The starting design is a 63-residue helical minibinder, set against a GCN5-related N-acetyltransferase from Bacillaceae.

Target sequence: MIREMKEEDLERVVEIVAANNPTLADLARCDISEGHRKETARFFVAEENRHVVGVMGYEKDRWGVQDIYWAIWLFVDPIWQRRGIATKLYGHIEEELRRLGCRKVYLDVGNESEHEAAIAFHKANGFVLEGYLRDYWSDGEDFLIFAKRLS

Starting design: SGRLEHMVARTVRMILLEDDEVTDEGLERAGTLIRSTLEANPGFADSPPMAEAKRFLAEAAAR

The predicted pose of the binder on its target:
């Protein structure tokens, strides 16, 4: 079951993020809570037997292009991975974005060698690599931008 | 420095400088995020994004 995240879900969502990458926990808490509180982002959770096991959100384009959105914070509890939960989360997000009139949805991943499973998942959902900005974040840390056209 | 540092700086800016007013809670959250990031990543201490995040905090606190 996919539903909108509530404030009471935040600590469980942070726990899921931390289980995937502990270094992201503090950033996730702040970024997700700020986006939720300011309504600049919307977050959805996957529930299994009334237990939150996954999260995904979207946010408006930073440069204000009105029909462009960015997908953010896709994580599934490691115990629950490989069960189609990420696909269900993305399917719900995509339906919302189509309803909002989204032309294209973007997302970014780190270096390909560190995120091969994430890249394969996004390609399977129709995303294509549209930007490859070498040494963007720092020397040796590239900015990979994937996109999917919705309209 | 890298993607994490830039994301931290962006989030600090969202907490502190994009609201209509700065709150004590916002100052505490931004400070905690900067401190915990540096504790987990000592090599970030002098990176440009972290320096920017510290400046945002100092400017907000002075208001």
């Amino acid at each position: 079951m996919i539903r909108e995240m509530k404030e009471e879900d935040l600590e469980r969502v942070v726990e899921i993020v931390a289980a995937n990458n502990p270094t992201l926990a503090d950033l996730a808490r702040c970024d997700i809570s700020e986006g939720h509180r300011k309504e600049t982002a919307r977050f959805f959770v996957a529930e299994e037997n009334r237990h939150v096991v996954g999260v995904m959100g979207y946010e408006k384009d930073r440069w204000g292009v009105q029909d462009i959105y960015w997908a953010i914070w896709l994580f599934v509890d490691p115990i629950w991975q490989r069960r189609g939960i990420a696909t269900k989360l993305y399917g719900h997000i995509e339906e919302e974005l189509r309803r909002l009139g989204c032309r294209k949805v973007y997302l970014d991943v780190g270096n390909e060698s560190e995120h091969e499973a994430a890249i394969a998942f996004h390609k399977a959902n129709g995303f294509v690599l549209e930007g490859y900005l070498r040494d963007y974040w720092s020397d040796g840390e590239d900015f990979l931008i994937f996109a999917k056209r919705l309209s | 420095s890298g993607r994490l540092e830039h994301m931290v700086a962006r989030t600090v800016r969202m907490i502190l400088l994009e609201d209509d007013e700065v709150t004590d809670e916002g100052l505490e959250r931004a400070g905690t995020l900067i401190r915990s990031t540096l504790e987990a990543n000592p090599g970030f201490a002098d990176s440009p994004p972290m320096a920017e995040a510290k400046r945002f905090l100092a400017e907000a606190a002075a208001r």

The binder's first helix runs from the target's Trp137 and Asp108, across its Leu27, Cys30 and Asp31, to its Glu34 and Lys38. The binder's second helix lies alongside, reaching target Asp26. All structures are computed, and each change in binding is a model's prediction for that variant's interface, not a measurement.

Each mutant is built on the working design, the best so far. Residues belong to the binder unless marked as the target's.

Problem: What follows from Gly2 to Ala, Met7 to Glu and Thr11 to Val in the first helix, with Gly26 to Gln in the second?

Solution: The mutant is predicted to stabilize the complex and becomes the working design. Ala2 settles against target Trp137, its backbone hydrogen-bonding to target Glu141. Val11 gives up threonine's hydrogen bond to target Asp31 but keeps the packing on target Leu27, Cys30 and Asp31, a partly nonpolar patch that may suit valine. Glu7 still rests on target Leu27, and Gln26 only grazes target Arg37. No single mutation can take the credit.

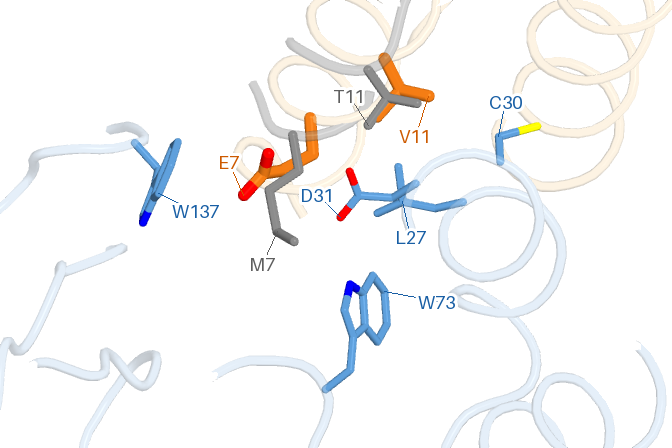
Thr11 to Val and Met7 to Glu near target Leu27, Cys30 and Asp31, with old side chains gray, new ones orange and target residues blue. In every panel, a dashed line is a polar contact in that particular model; some don't hold up in repeat predictions, and the text doesn't count them.

Problem: How does the binder respond to Arg10 to Asp, Glu18 to Trp and Ser36 to Arg?

Solution: Strong destabilization is predicted, with no reliable placement of the binder. Previously Arg10 formed a salt bridge with target Asp31, Glu18 paired with target Arg37, and Ser36 hydrogen-bonded to target Asp26. An aspartate facing target Asp31 could repel it, though all three mutations are suspects.

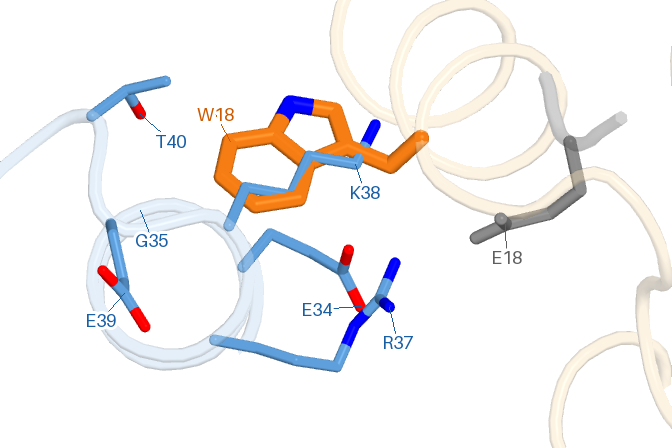
Glu18 to Trp, overlaid on the working design's pose near target Glu34, Arg37 and Lys38.

Problem: What does Val11 to Gln do by itself?

Solution: It is predicted to destabilize the complex greatly. Gln11 packs on target Cys30 but no longer on target Leu27 or Asp31. Nearby, Arg10 loses its salt bridge to target Asp31, and Met14 its backbone hydrogen bond to target Lys38. The longer, polar side chain probably fits poorly here and unsettles its neighbours.

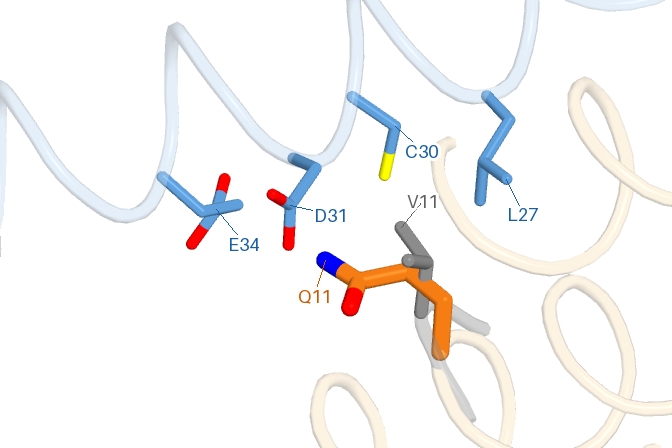
Val11 to Gln beside target Leu27, Cys30, Asp31 and Glu34.

Problem: And Glu5 to Ala, in the first helix?

Solution: This mutation is predicted to stabilize the complex and is carried forward. Neither side chain steadily touches the target, although neighbouring Leu4 now packs on target Leu27. Alanine favors helices and may steady this one, but the contacts offer no direct explanation.

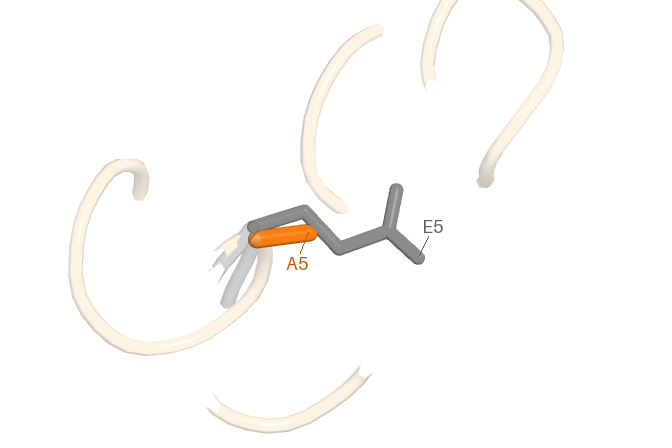
Glu5 to Ala, with no target residue close enough to draw.

Problem: What comes of Ala2 to Phe, Arg3 to Thr, Leu4 to Phe and Leu33 to Tyr?

Solution: The model predicts severe destabilization and finds no trustworthy pose. Threonine cannot reproduce Arg3's salt bridge with target Asp108. The new rings may also crowd places where smaller side chains met target Trp137, Leu27 and Cys30.

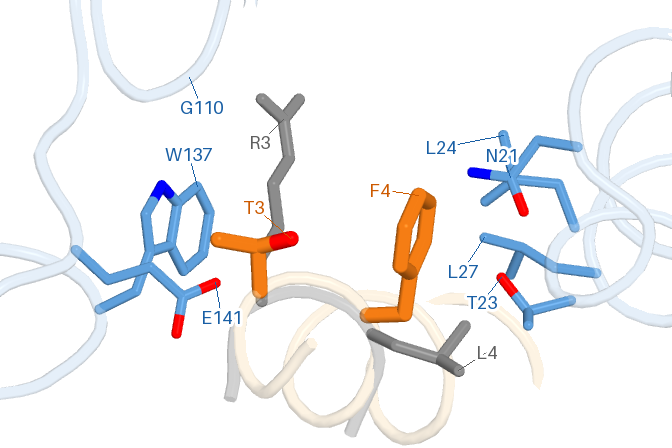
Arg3 to Thr and Leu4 to Phe, overlaid on the working design's pose near target Leu27, Trp137 and Glu141.

Problem: How do Arg10 to Lys, Met14 to Ala and Ile15 to Arg fare in the first helix?

Solution: Together they are predicted to destabilize the complex sharply. Lys10 keeps the charge but loses the bridge to target Asp31, while Ala14 surrenders methionine's packing on target Asp31, Glu34 and Lys38. Arg15 leaves target Cys30 and pairs with target Asp31 and Glu59. Those new salt bridges apparently cannot offset the losses.

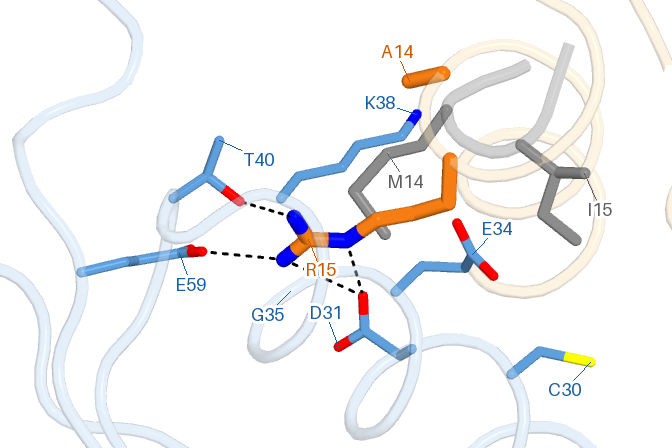
Ile15 to Arg and Met14 to Ala near target Asp31, Glu34, Lys38 and Glu59.

Problem: What if that helix takes Leu4 to Pro, Val8 to Lys, Arg10 to Lys and Met14 to Lys?

Solution: The predicted result is a heavily destabilized complex with no dependable pose. Proline, replacing a leucine that lay on target Leu27, lacks the backbone hydrogen a helix uses and may distort it. The lysines add charge at position 8 near target Leu27 and at position 14 near target Lys38, which could also be costly.

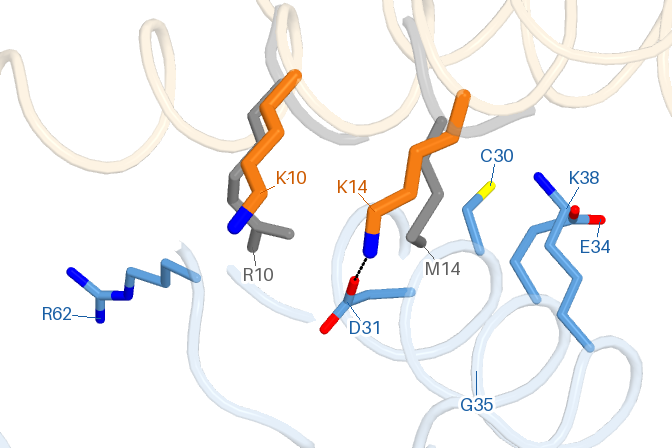
Met14 to Lys and Arg10 to Lys near target Asp31, Lys38 and Arg62.

Problem: What is the effect of Arg29 to Met in the second helix, with Met50 to Leu and Phe56 to Asn in the third?

Solution: The set is predicted to stabilize the complex, and all three mutations join the working design. Arg29 paired with target Glu34 but sat close to the like charge of target Arg37. Met29 instead packs on target Cys30 and Glu34, plausibly a better bargain. Positions 50 and 56 make no steady target contact, though they could contribute through the fold.

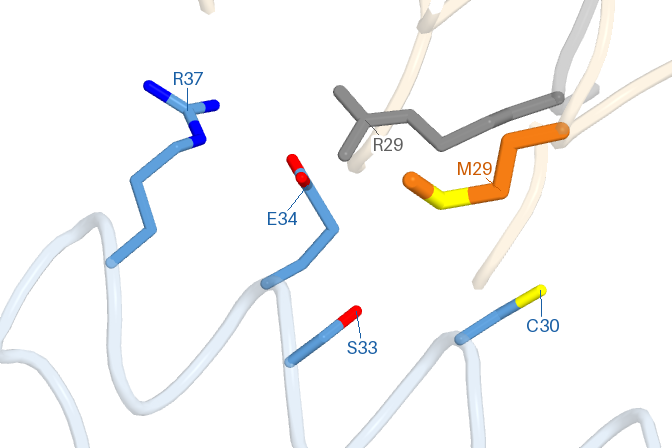
Arg29 to Met beside target Cys30, Ser33, Glu34 and Arg37.

Problem: Where do Arg3 to Met, Glu7 to Asp, Arg10 to Gln and Val11 to Asp lead?

Solution: They are predicted to destabilize the complex substantially. Met3 and Gln10 still pack on the target, but the salt bridges to target Asp108 and Asp31 vanish. Asp7 stays on target Leu27, while Asp11 leaves target Cys30 and brings negative charge beside target Asp31. The helix probably becomes a poor match for these acidic groups.

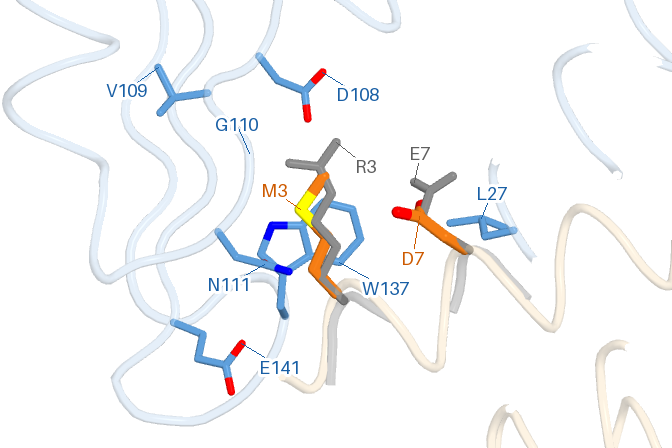
Arg3 to Met and Glu7 to Asp near target Leu27, Asp108 and Trp137.

Problem: What happens with Leu33 to Tyr alone, in the second helix?

Solution: A large destabilization is predicted. Tyr33 keeps leucine's contacts with target Asp26 and Cys30 and also reaches target Leu27, but Val11 loses its packing on target Leu27 and Asp31. The ring seems to gain its contact at the first helix's expense.

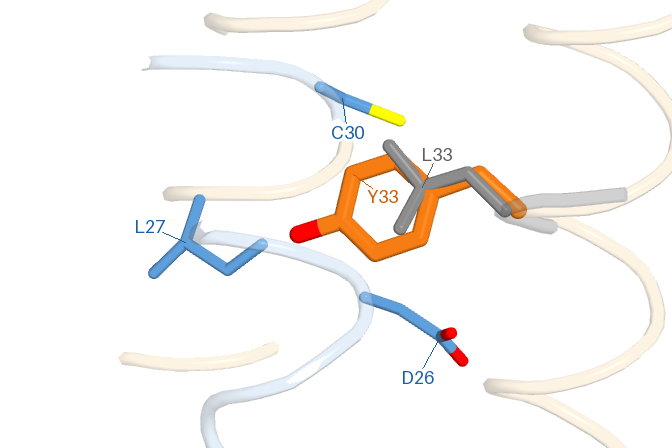
Leu33 to Tyr beside target Asp26, Leu27 and Cys30.

Problem: How about Leu4 to Phe, His6 to Asn, Glu18 to Gln and Leu33 to Phe?

Solution: This mutant is predicted to destabilize the complex markedly. Phe4 packs on target Thr23, Leu24 and Leu27, which leucine only brushed, and Asn6 stays on target Trp137. Gln18 reduces what had become a salt bridge with target Lys38 to a hydrogen bond. Phe33 reaches target Leu27 as tyrosine did, so ring bulk may be part of the trouble.

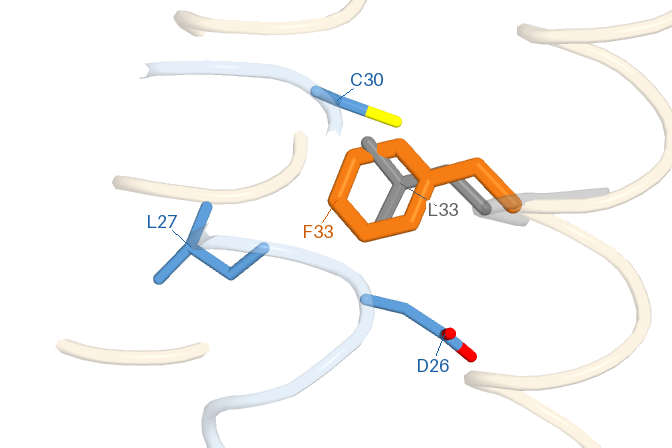
Leu33 to Phe beside target Asp26, Leu27 and Cys30.

Problem: What do Ala2 to Gly, Glu18 to Asp, Met29 to Gln and Ile34 to Val change?

Solution: They are predicted to destabilize the complex, though not drastically. Gly2 loses the packing on target Trp137, and Gln29 trades packing on target Glu34 for a hydrogen bond to target Ser33. Asp18 preserves the bridge to target Lys38, and position 34 has no steady target contact. Thinner packing is a plausible cause.

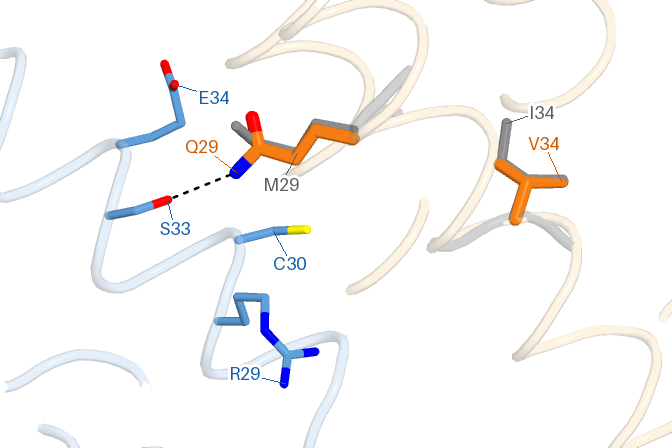
Met29 to Gln and Ile34 to Val near target Cys30, Ser33 and Glu34.

Problem: What results from Ala2 to Tyr, Arg3 to Val and Ile15 to Tyr?

Solution: The complex is predicted to be far less stable. Tyr2 adds packing on target Ser138 and Tyr15 hydrogen-bonds to target Ser33, but Val3 cannot pair with target Asp108. Met14 also slips off target Asp31 and Lys38, perhaps displaced by the neighbouring ring.

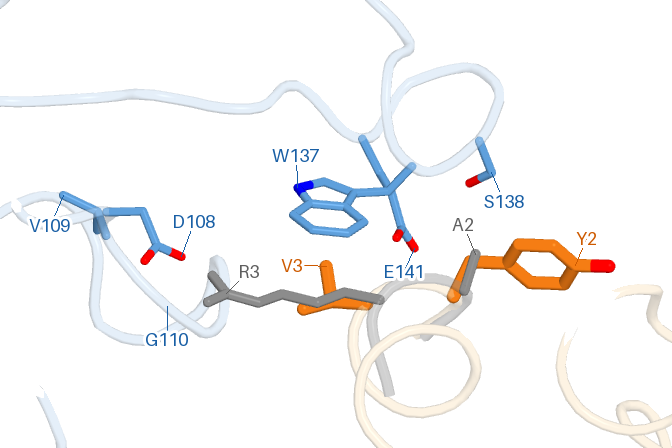
Arg3 to Val and Ala2 to Tyr near target Asp108, Trp137 and Ser138.

Problem: How does the interface take Ala2 to Trp, Glu7 to Phe, Asp19 to Ser and Met29 to Asn?

Solution: The mutations are predicted to destabilize it strongly. Trp2 extends to target Ser138, and Phe7 to target Asp31 and Trp73. However, Ser19 loses the bridge to target Arg37, and Asn29 hardly reaches target Cys30. Arg10 and Glu18 lose their salt bridges too, suggesting that the added surface comes with a poorer overall fit.

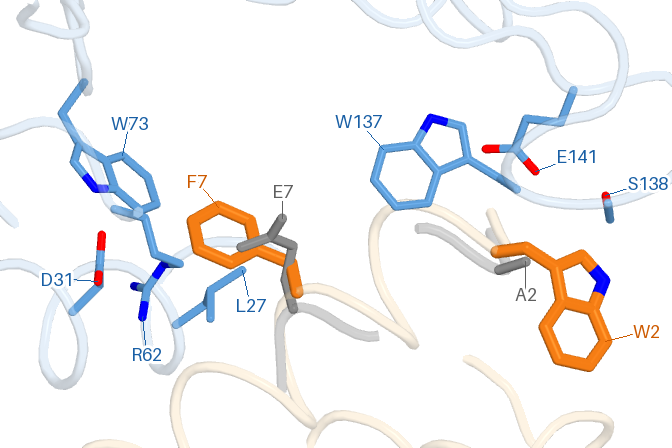
Ala2 to Trp and Glu7 to Phe near target Leu27, Trp73 and Trp137.

Problem: What is the outcome of Arg3 to Lys, Arg10 to Met and Leu33 to Phe?

Solution: Again, pronounced destabilization is predicted. Lys3 retains arginine's contacts, including the bridge to target Asp108. The likelier causes are Met10, which packs on target Arg62 but cannot pair with target Asp31, and Phe33, whose ring again extends to target Leu27.

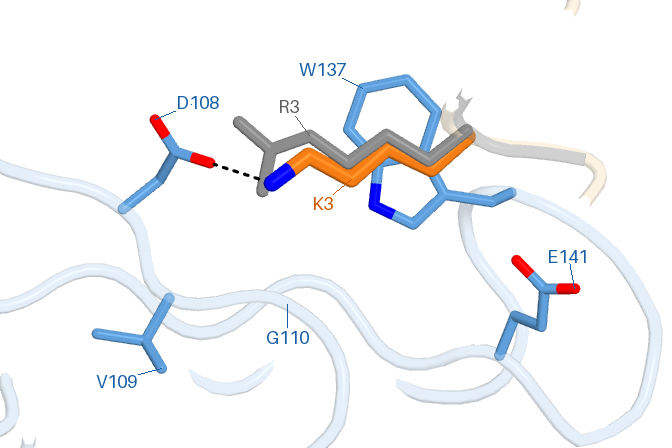
Arg3 to Lys near target Asp108, Trp137 and Glu141.

Problem: What about Ala2 to Gly, Met14 to Arg, Asp20 to Pro and Glu25 to Arg?

Solution: Predicted stability is essentially unchanged, and the working design stays. Gly2 again loses packing on target Trp137. Arg14 gives up methionine's packing and nears the positive charge of target Lys38, but keeps the backbone hydrogen bond there and adds a hydrogen bond to target Thr40. Positions 20 and 25 stay clear of the target. Gains and losses may cancel.

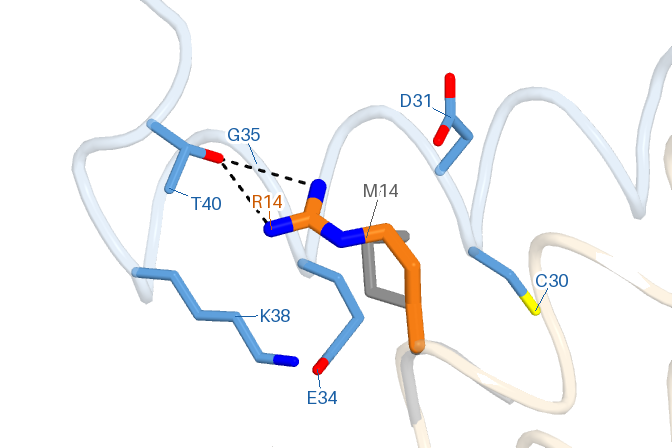
Met14 to Arg near target Glu34, Lys38 and Thr40.

Problem: How does a mutant with Ala2 to Lys, Arg3 to Lys, Val11 to Thr and Met14 to Gln behave?

Solution: It is predicted to destabilize the complex considerably. Both lysines preserve the earlier contacts, but Thr11 and Gln14 no longer pack on target Asp31, and Gln14 also stops packing on target Glu34 and Lys38. Glu7 comes near the like charge of target Asp108. Looser packing and repulsion may both contribute.

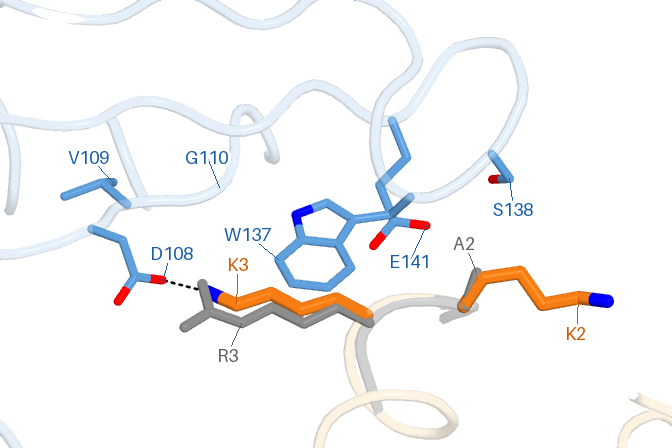
Arg3 to Lys and Ala2 to Lys near target Asp108, Trp137 and Ser138.

Problem: What do Val8 to Gln, Arg10 to Tyr and Met14 to Tyr bring?

Solution: They bring a steep predicted destabilization. Gln8, like valine, only skims target Leu27. Tyr14 packs on target Glu34, Gly35 and Lys38 and hydrogen-bonds to target Thr40. Tyr10 rests on target Arg62 but forfeits the bridge to target Asp31, a loss shared with other unfavorable mutants.

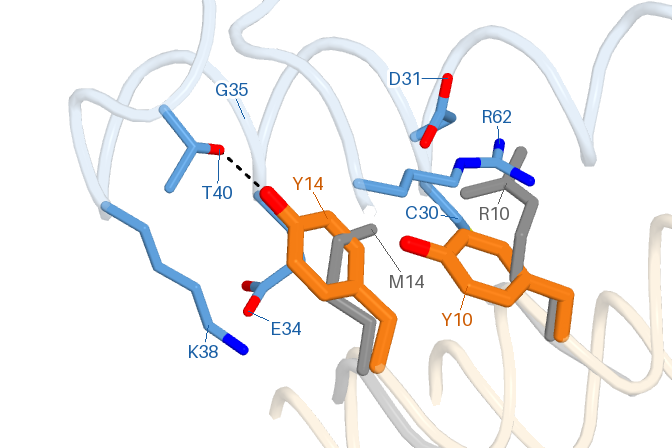
Met14 to Tyr and Arg10 to Tyr near target Asp31, Lys38, Thr40 and Arg62.

Problem: What follows from Ser1 to Arg, Glu7 to Arg, Met14 to Glu and Ile15 to Tyr?

Solution: The mutant is predicted to destabilize the complex severely. Positions 1 and 7 keep much the same contacts. Glu14 pairs with target Arg62 but sits near the negative charge of target Asp31, and Tyr15 loses isoleucine's packing on target Cys30. Either change could contribute.

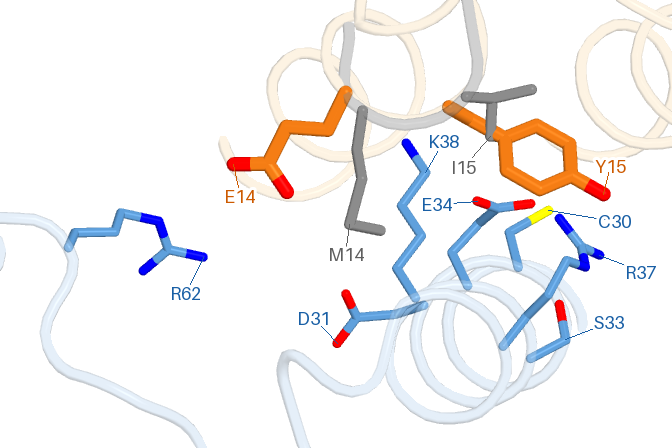
Met14 to Glu and Ile15 to Tyr near target Cys30, Asp31, Glu34 and Arg62.

The best design overall carries Gly2 to Ala, Glu5 to Ala, Met7 to Glu, Thr11 to Val, Gly26 to Gln, Arg29 to Met, Met50 to Leu and Phe56 to Asn. Its complex is predicted to be far more stable than the starting one, with a confidently modelled interface.

Final design: SARLAHEVARVVRMILLEDDEVTDEQLEMAGTLIRSTLEANPGFADSPPLAEAKRNLAEAAAR

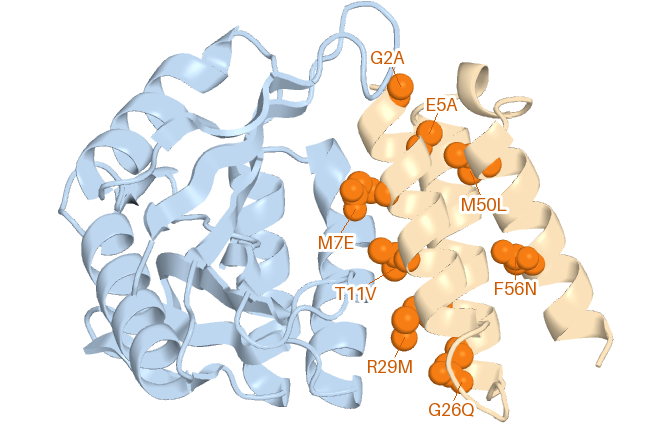
The whole final complex, with the target pale blue, the binder pale orange and side chains that differ from the start as orange spheres.

The predictions favor nonpolar side chains of modest size around target Leu27, Cys30 and Glu34: Val11, Ile15, Met29 and Leu33. Single mutations give the clearest warnings, against glutamine at position 11 and tyrosine at 33. They also support alanine at position 5.

Around that patch, the predictions favor Arg3 against target Asp108 and Arg10 against target Asp31. Every mutant replacing either fares far worse, even with lysine, although other mutations always come along. Ala2 and His6 cover target Trp137, and the acidic Glu18 and Asp19 meet target Lys38 and Arg37. Met14 packs well, though arginine is tolerated there in one combination. The things to avoid are aromatic bulk at positions 2, 15 and 33, acids at 11 and 14 beside target Asp31, and new contacts that cost the existing fit.